# Side-chain swaps in an antibody Fv against an ArsR-family regulator

The target is an ArsR-family transcriptional regulator from Alphaproteobacteria.

Target sequence: MMGNASDAAALLKALAHEGRLMILCYLAAEGELSVGALEELLGKRQAAVSQLLSRLREDRLVIARRDGKTVYYSLADGPATEVLETLHNIYCS

Starting Fv, with heavy (H:) and light (L:) chains each numbered sequentially: VH: QVQLVQSGAEVKKPGASVKVSCKASGYTPPRFYFNWMRQAPGQGLEWMGWISTSKGTTTYADKFQGRVTFTLDTSISTAYMELSRLRSDDTAVYYCARSYGFGGRSPSPFDIWGQGTLVTVSS VL: DVVMTQSPLSLPVTLGQPASISCRSSQSIPEVFNMTFLHWYLQKPGQSPQLLIYLLSRRYSGVPDRFSGSGSGTDFTLKISRVEAEDVGVYYCMQSQYLPITFGQGTKLEIK

A model of the two together, with the target as the first chain:
Amino acid sequence: MMGNASDAAALLKALAHEGRLMILCYLAAEGELSVGALEELLGKRQAAVSQLLSRLREDRLVIARRDGKTVYYSLADGPATEVLETLHNIYCS
Amino acid sequence: QVQLVQSGAEVKKPGASVKVSCKASGYTPPRFYFNWMRQAPGQGLEWMGWISTSKGTTTYADKFQGRVTFTLDTSISTAYMELSRLRSDDTAVYYCARSYGFGGRSPSPFDIWGQGTLVTVSS
Amino acid sequence: DVVMTQSPLSLPVTLGQPASISCRSSQSIPEVFNMTFLHWYLQKPGQSPQLLIYLLSRRYSGVPDRFSGSGSGTDFTLKISRVEAEDVGVYYCMQSQYLPITFGQGTKLEIK
């Protein structure tokens, strides 16, 4: 039970960044996106988007799939998607 | 390429049930929803509900609550829609479609659709 | 339930000319996290619907740039800058902000 609080805090810390949160929201809505598509949606350069994605991968919040020369990202299965759903429900109602 | 392939056309009598399958092939991101729609002859589209592939949870449009059941067989990437107590006004083409989105609210668009399954209910 | 009302219901267009389809919702469809859950589909004769425009204004993969979507609140528009023969079919708007998900009644586009 106490170990669950530590895991929850780590998850919330991983989500506490506007750029990372917006990436996760776009992936939730679109299923998967390339880095180029995320650059356009966020209005950010490739290096900035790649840095945000690197942090999300380290936290196991996204997964990558290669299709030829293009890498696509999507949400990983896990508790982060449930938190995102909750945030969406709170702020969209 | 991702495809949704549905079972073939069915002819049923009033009071019977029908079970339509929808098989996903090709790569799909790990979390998505199978949505079910129908389209009566010469009419528009009507959403019936969805089932989550990650949780198996269902949402049914109120009009169909109590008559429709969605199920999954994840071992063969297949969703099923069963509609019971059929009436003649259930005659329609039934579609499945894939979506993403935020739980039981604000789903994404339906980006991939099945080919449709005609269900004819006649005495 | 949110009622989606399309106009016109029948739209004959001369090849190469612009076309515009209106969709009005009975409730406001807000922008949330820079997303508006309003989408457009084309159902070509004898086919399943196919996604054209999603999240208000985003073109789905493979959709020509002559298609565009816009609007806000309760008023939404699909525009085709130059109608081609392959654009024939029934166009549907769909809202997915509120459950149940609802479609407009359809706009049949045909070449006159």
């Amino acid at each position: 039970m106490m170990g669950n609080a530590s895991d929850a805090a780590a998850l919330l810390k991983a989500l506490a960044h506007e750029g990372r949160l917006m990436i996760l929201c776009y992936l939730a809505a679109e299923g998967e996106l390339s880095v180029g598509a995320l650059e356009e949606l966020l209005g950010k350069r490739q290096a900035a988007v790649s840095q945000l994605l690197s942090r999300l991968r380290e936290d196991r919040l996204v997964i990558a799939r290669r299709d030829g020369k293009t890498v696509y990202y999507s949400l990983a299965d896990g508790p982060a998607t449930e938190v995102l759903e909750t945030l969406h429900n709170i702020y969209c109602s | 390429q991702v495809q949704l392939v549905q079972s073939g056309a069915e002819v049923k009598k009033p009071g019977a049930s029908v079970k339509v399958s929808c098989k996903a092939s090709g790569y799909t991101p790990p979390r998505f929803y199978f949505n079910w729609m129908r389209q009566a002859p010469g009419q528009g589209l009507e959403w019936m509900g969805w089932i989550s592939t990650s949780k198996g949870t269902t949402t049914y449009a109120d009009k169909f609550q109590g008559r429709v059941t969605f199920t999954l067989d994840t071992s063969i990437s297949t969703a099923y829609m069963e509609l019971s107590r059929l009436r003649s006004d259930d005659t329609a083409v039934y579609y499945c479609a894939r979506s993403y989105g935020f739980g039981g609210r604000s789903p994404s668009p339906f980006d991939i659709w099945g080919q449709g399954t005609l269900v004819t209910v006649s005495s | 339930d949110v009622v989606m009302t399309q106009s016109p219901l029948s739209l004959p267009v001369t090849l190469g000319q612009p076309a515009s389809i209106s969709c009005r919702s009975s409730q406001s469809i807000p922008e949330v996290f820079n997303m508006t859950f309003l989408h457009w589909y084309l159902q070509k004769p004898g086919q399943s619907p196919q996604l054209l425009i999603y999240l208000l204004s985003r073109r789905y993969s493979g959709v020509p740039d002559r298609f565009s979507g816009s609007g806000s609140g309760t008023d939404f528009t699909l525009k085709i800058s130059r109608v081609e023969a392959e654009d024939v079919g029934v166009y549907y708007c769909m809202q997915s902000q509120y459950l149940p998900i609802t479609f407009g009644q359809g706009t049949k586009l045909e070449i006159k």

Every structure and binding outcome here is computed, with no affinity measurement behind it.

## Trial 1: H:Ser108→Tyr

The H:Ser108→Tyr variant is predicted to bind far less tightly than the starting design, our first baseline. This CDR-H3 serine rests against target Ala29, and with tyrosine the Fv finds no convincing placement. A large ring probably cannot fit where the loop runs so close to the helix, so serine stays.

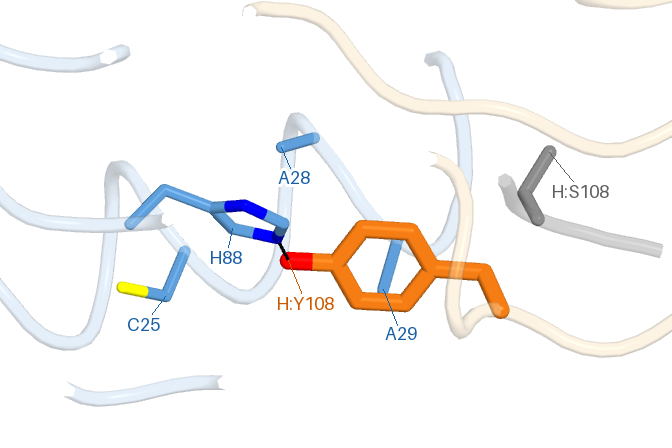
H:Ser108→Tyr beside target Cys25, Ala28, Ala29 and His88, with the old side chain gray, the new one orange and target residues blue. Here and below, any dashes link polar atoms that lie close in one sampled model; the text goes by what most predictions agree on, which may be fewer bonds.

## Trial 2: H:Pro109→His

Owing to H:Pro109→His, the modelled complex strengthens. The CDR-H3 proline only grazes target Ala29, whereas histidine lies against Glu30. Elsewhere, H:Arg31 gains a hydrogen bond to target Thr81 and L:Asn34 meets Met22, while L:Met35 leaves Ala29. The benefit could come from the longer polar side chain or from releasing proline's constraint on the backbone. The swap joins the baseline.

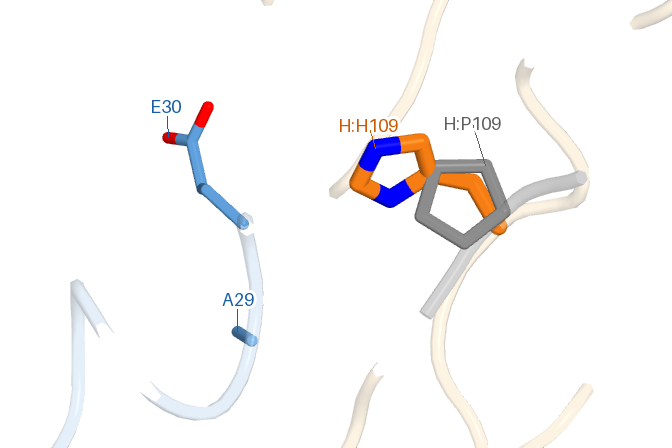
H:Pro109→His with target Ala29 and Glu30.

## Trial 3: H:Pro29→Ile

Computed against the baseline, H:Pro29→Ile is about flat for binding. In CDR-H1, proline covers target Gly31 and Glu32. Isoleucine keeps Gly31 and trades Glu32 for Ser74, while L:Phe33 loses touch with target Tyr91. This patch seems to accept either nonpolar side chain, and proline is retained.

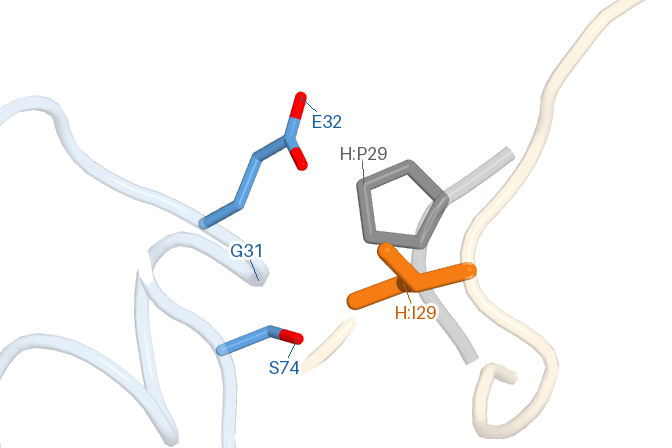
H:Pro29→Ile near target Gly31, Glu32 and Ser74.

## Trial 4: H:Tyr100→Arg

In the H:Tyr100→Arg variant, the Fv's predicted hold on the target is far weaker. The CDR-H3 tyrosine lies over target Glu30 and Gly31, where a helix ends, and the arginine variant has no reliable docking. A positive charge near glutamate looks attractive, but a flexible chain apparently cannot replace the ring's broad packing surface. Tyrosine stays.

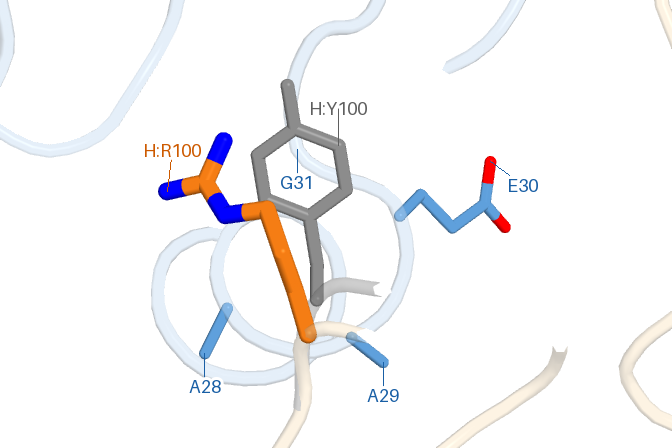
H:Tyr100→Arg with target Ala28, Ala29, Glu30 and Gly31.

## Trial 5: H:Gly101→Tyr

The H:Gly101→Tyr variant is expected to bind much less tightly than the baseline. Glycine makes a main-chain hydrogen bond with the backbone of target Ala28, which requires a close approach. With tyrosine, no trustworthy complex emerges, plausibly because so much bulk holds the two backbones apart. The swap is dropped.

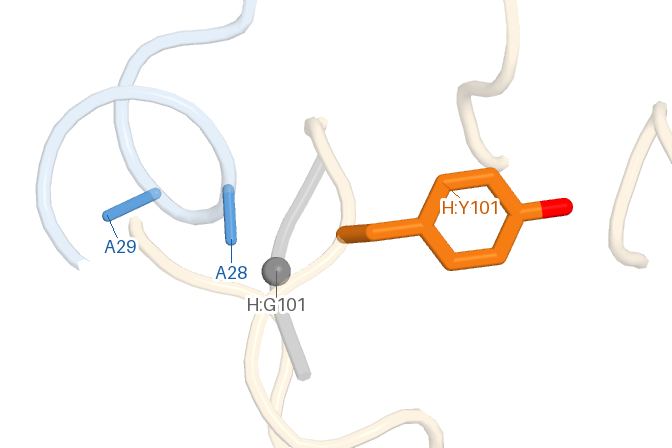
H:Gly101→Tyr next to target Ala28 and Ala29.

## Trial 6: H:Ser106→Leu

With H:Ser106→Leu, the complex is predicted to strengthen. This CDR-H3 serine hydrogen-bonds to target His88, and leucine packs against that residue instead. H:Arg105 leaves target Asn89 and gains a backbone hydrogen bond to Glu85. Meanwhile, H:Phe102 loses its His88 contact and H:Ser108 its bond to the Ala29 backbone.

Covering the histidine with a nonpolar group may be worth more than a hydrogen bond that water could also supply, though the neighbouring shifts may contribute. Leucine is carried forward.

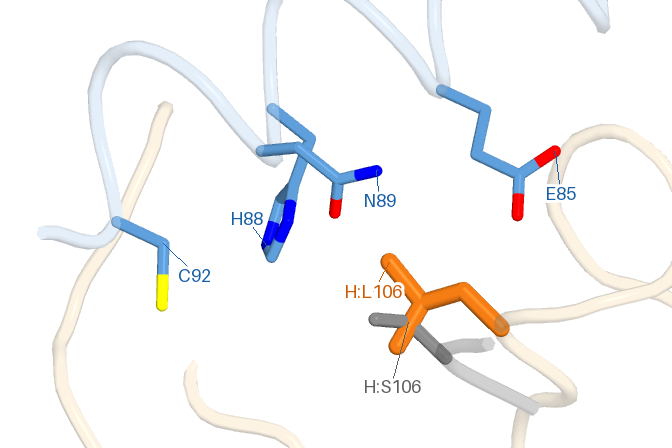
H:Ser106→Leu among target Glu85, His88, Asn89 and Cys92.

## Trial 7: H:Tyr100→Arg

Computed against the baseline that now carries H:Leu106, H:Tyr100→Arg is strongly negative for binding. Giving up the ring over target Glu30 and Gly31 again leaves the Fv without a credible placement. The leucine further along the loop does not compensate, and tyrosine remains.

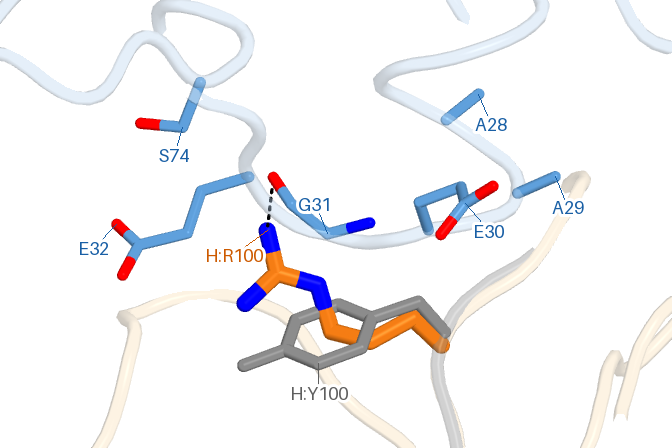
H:Tyr100→Arg with target Ala28 through Glu32 and Ser74.

## Trial 8: H:Gly104→Glu

In the H:Gly104→Glu variant, the modelled hold on the target is stronger. Glycine merely brushes target Glu85, while the new CDR-H3 glutamate makes a backbone hydrogen bond to it, and H:Arg105 loses its own. H:Pro29 picks up target Ser74, H:Pro30 picks up Ile63 and L:Asn34 bonds to Tyr26, although L:Phe33 leaves His88.

The carboxylate sits near target Glu82, which should be repulsive, so charge pairing does not explain the gain. A better-seated loop may outweigh that cost. Glutamate enters the baseline.

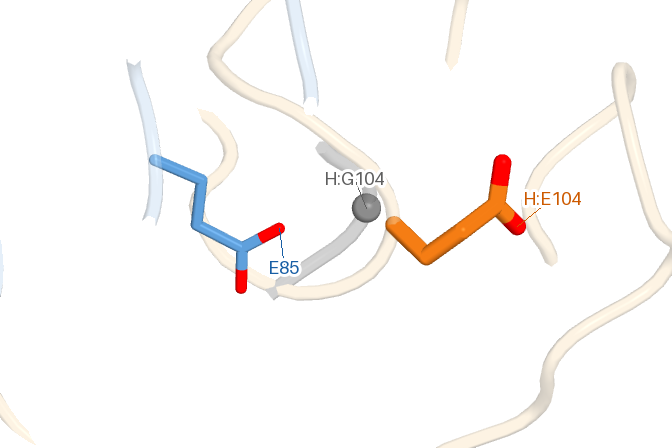
H:Gly104→Glu beside target Glu85.

## Trial 9: H:Phe32→Tyr

The H:Phe32→Tyr variant is predicted to bind about as tightly as the baseline. Neither ring at this CDR-H1 position keeps a consistent contact with the target. H:Arg31 gains a salt bridge to target Asp77, H:Gly101 a backbone hydrogen bond to Thr81 and L:Phe33 a contact with His88, all without net benefit. Phenylalanine stays.

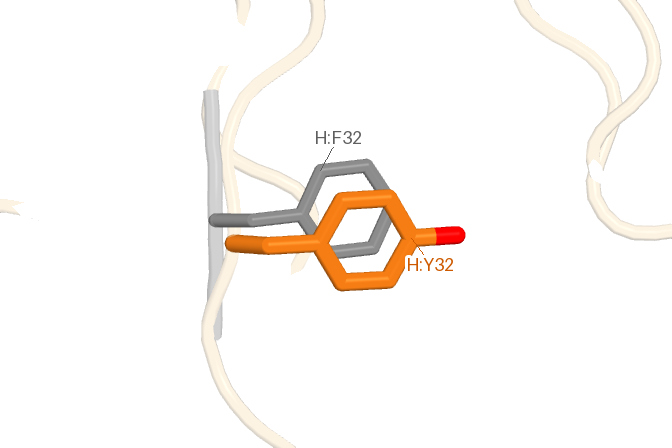
H:Phe32→Tyr, with no target residue near enough to draw.

## Trial 10: H:Gly101→Ala

After H:Gly101→Ala, the modelled complex holds much as before. The main-chain bond to target Ala28 survives. H:Arg105 and H:Ser108 gain hydrogen bonds to target Glu85 and Ala29, while H:Arg31 loses its packing against Thr81 and L:Gln97 its bond to His88. There seems to be room here for a methyl group, though not for tyrosine's ring. The baseline keeps glycine.

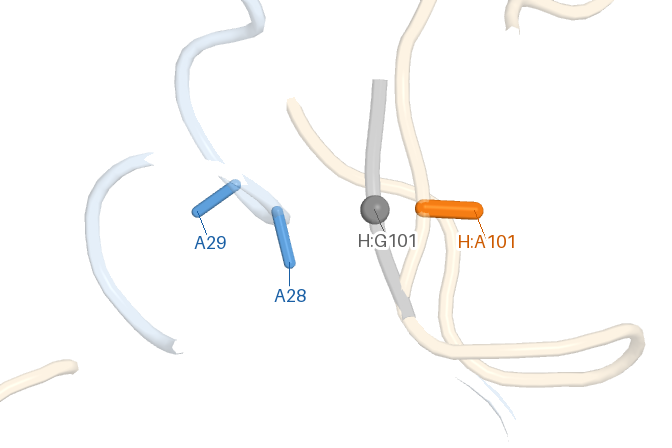
H:Gly101→Ala with target Ala28 and Ala29.

## Trial 11: H:Tyr100→Lys

Against the baseline, the computed effect of H:Tyr100→Lys on binding is sharply negative. Lysine still reaches target Gly31 but loses tyrosine's contact with Glu30 and forms no salt bridge in return. H:Pro29, H:Pro30 and L:Met35 also slip off target Ser74, Ile63 and Tyr26, respectively. Together with the arginine results, this suggests that the site rewards ring packing over positive charge. Tyrosine is kept.

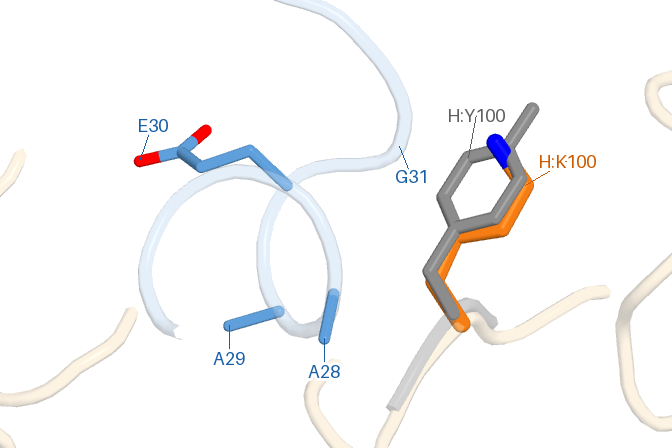
H:Tyr100→Lys near target Ala28, Ala29, Glu30 and Gly31.

## Trial 12: H:Phe102→Asp

In the H:Phe102→Asp variant, the expected grip on the target is far weaker. This CDR-H3 phenylalanine nestles between helices, touching target Cys25, Ala28 and Ala29 on one side and Leu84 and Glu85 on the other. Aspartate yields no dependable bound structure. It would presumably leave that largely nonpolar site underfilled and bury a negative charge beside Glu85. The swap is discarded.

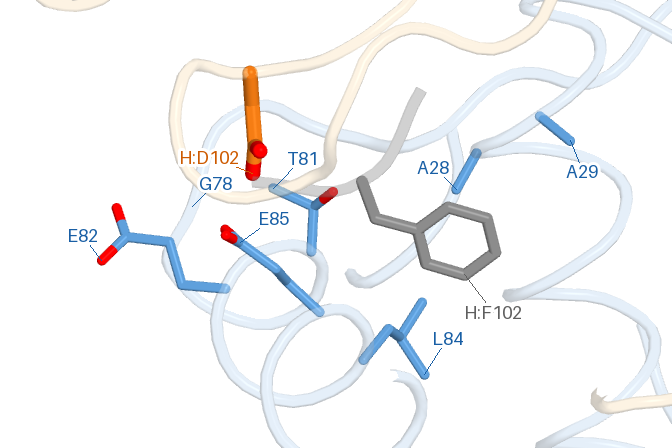
H:Phe102→Asp laid onto the earlier design's pose, with target Ala28, Ala29, Gly78, Thr81, Glu82, Leu84 and Glu85.

## Trial 13: H:His109→Gln

The H:His109→Gln variant has about the same predicted affinity as the baseline. By now histidine only skims target Ala29 and Glu30, and glutamine does likewise. H:Gly101 and H:Ser108 gain hydrogen bonds to target Thr81 and Ala29, while L:Met35 leaves Tyr26. Histidine stays, though its earlier benefit may owe more to removing proline than to the imidazole itself.

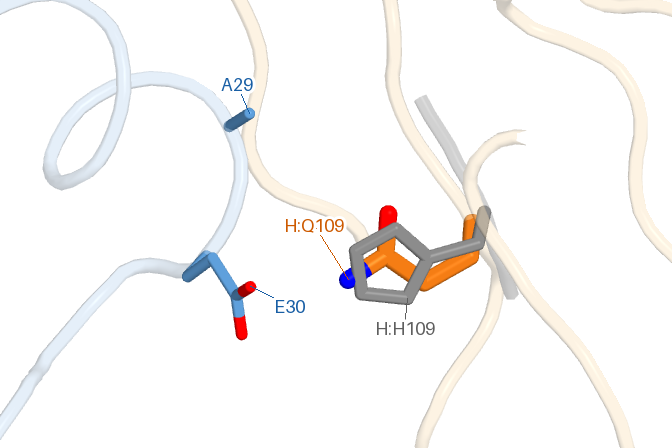
H:His109→Gln beside target Ala29 and Glu30.

## Trial 14: L:Tyr54→Thr

With L:Tyr54→Thr, the computed complex remains about as strong. This framework tyrosine both leans on and hydrogen-bonds to target Glu30, whereas the shorter threonine makes no lasting contact. L:Asn34 and L:Arg58 also lose interactions with target Tyr26.

Gains elsewhere may compensate: H:His109 settles against Glu30, H:Ser108 bonds to the Ala29 backbone, and H:Arg31 exchanges Thr81 packing for a salt bridge with Asp77. The baseline is unchanged.

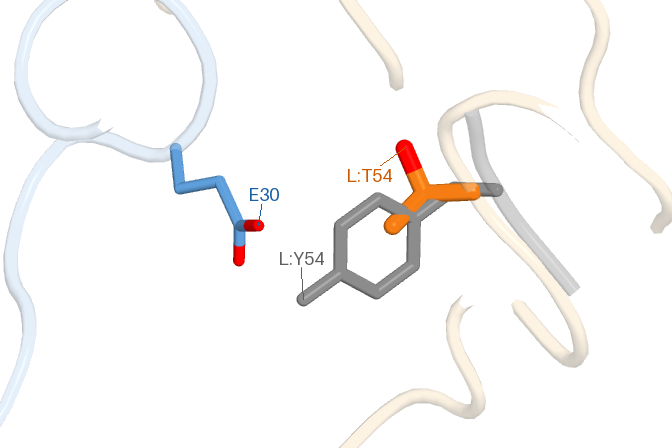
L:Tyr54→Thr with target Glu30.

## Trial 15: L:Asn34→Met

Computed against the baseline, L:Asn34→Met is roughly neutral for binding. Both side chains at this CDR-L1 position touch target Met22, but methionine gives up the hydrogen bond to Tyr26. H:Arg31 gains polar links to target Asp77 and Gly78, and H:Pro30 leaves Ile63. The Tyr26 bond looks dispensable, but the swap offers no advantage and asparagine stays.

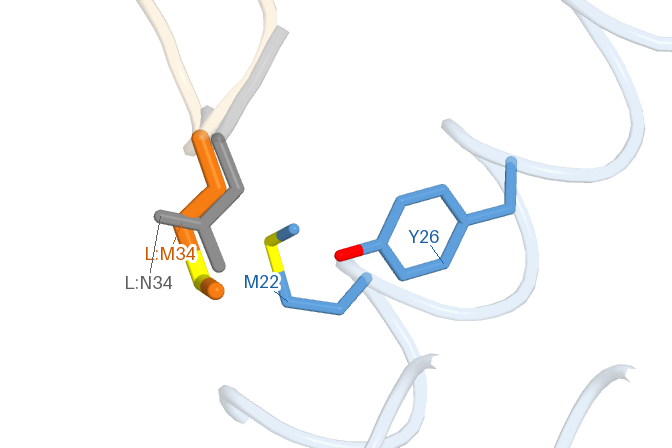
L:Asn34→Met near target Met22 and Tyr26.

## Trial 16: L:Phe33→Pro

In the L:Phe33→Pro variant, the predicted hold is weaker. The CDR-L1 phenylalanine spans a hydrophobic patch of target Met22, Cys25, Leu87 and Tyr91, while proline scarcely reaches Tyr26. Its neighbours change too: L:Val32 loses target His88 and Tyr91, and L:Asn34 moves from Met22 to Leu41.

Proline probably both uncovers the patch and reshapes the loop, and new hydrogen bonds from H:Arg105 and H:Ser108 do not make up the difference. Phenylalanine is retained.

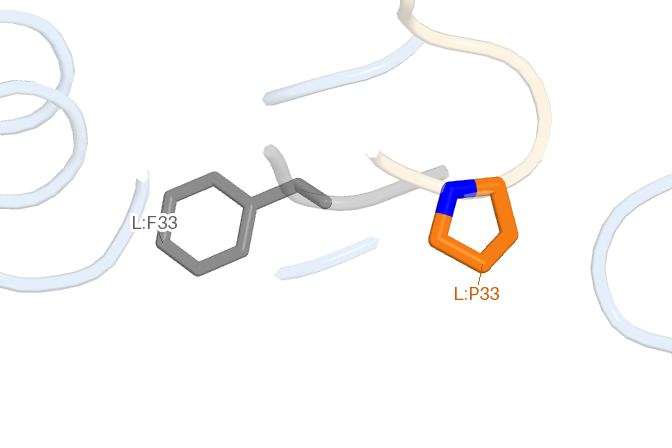
L:Phe33→Pro, with the old binder laid onto the new pose and no target residue close enough to draw.

## The best design and what the target wants

The best design carries H:Gly104→Glu, H:Ser106→Leu and H:Pro109→His, all in CDR-H3. It is predicted to bind far better than the starting Fv, with a confidently modelled interface.

Final sequence: VH: QVQLVQSGAEVKKPGASVKVSCKASGYTPPRFYFNWMRQAPGQGLEWMGWISTSKGTTTYADKFQGRVTFTLDTSISTAYMELSRLRSDDTAVYYCARSYGFGERLPSHFDIWGQGTLVTVSS VL: DVVMTQSPLSLPVTLGQPASISCRSSQSIPEVFNMTFLHWYLQKPGQSPQLLIYLLSRRYSGVPDRFSGSGSGTDFTLKISRVEAEDVGVYYCMQSQYLPITFGQGTKLEIK

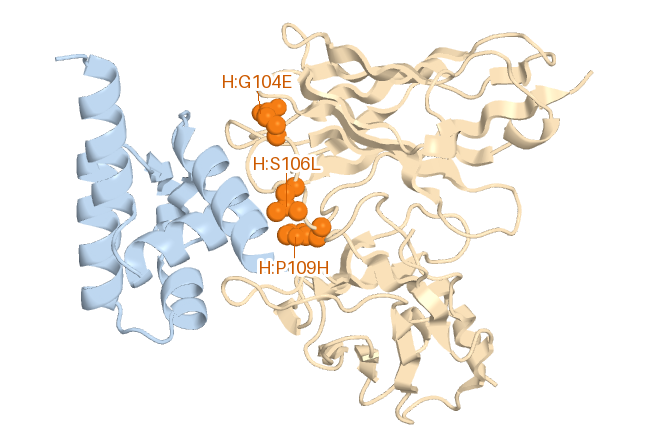
The whole final complex, with the target pale blue, the binder pale orange and side chains that differ from the start as orange spheres.

The predictions favor three aromatic anchors: H:Tyr100 over target Glu30 and Gly31, H:Phe102 between the helices bearing Ala28 and Leu84, and L:Phe33 on the patch around Met22 and Tyr91. They also favor small residues where CDR-H3 hugs target Ala28 and Ala29, namely glycine or alanine at H:101 and serine at H:108.

Around that core, predicted binding benefits from leucine at H:106 against target His88, glutamate at H:104 with its backbone bond to Glu85, and histidine or glutamine at H:109. Positions H:29, H:32, L:34 and L:54 each tolerate the one alternative tried.

The swaps to avoid, on these predictions, are a bulky ring at H:101 or H:108, aspartate at H:102, proline at L:33, and a basic residue at H:100, however inviting the nearby target glutamates look.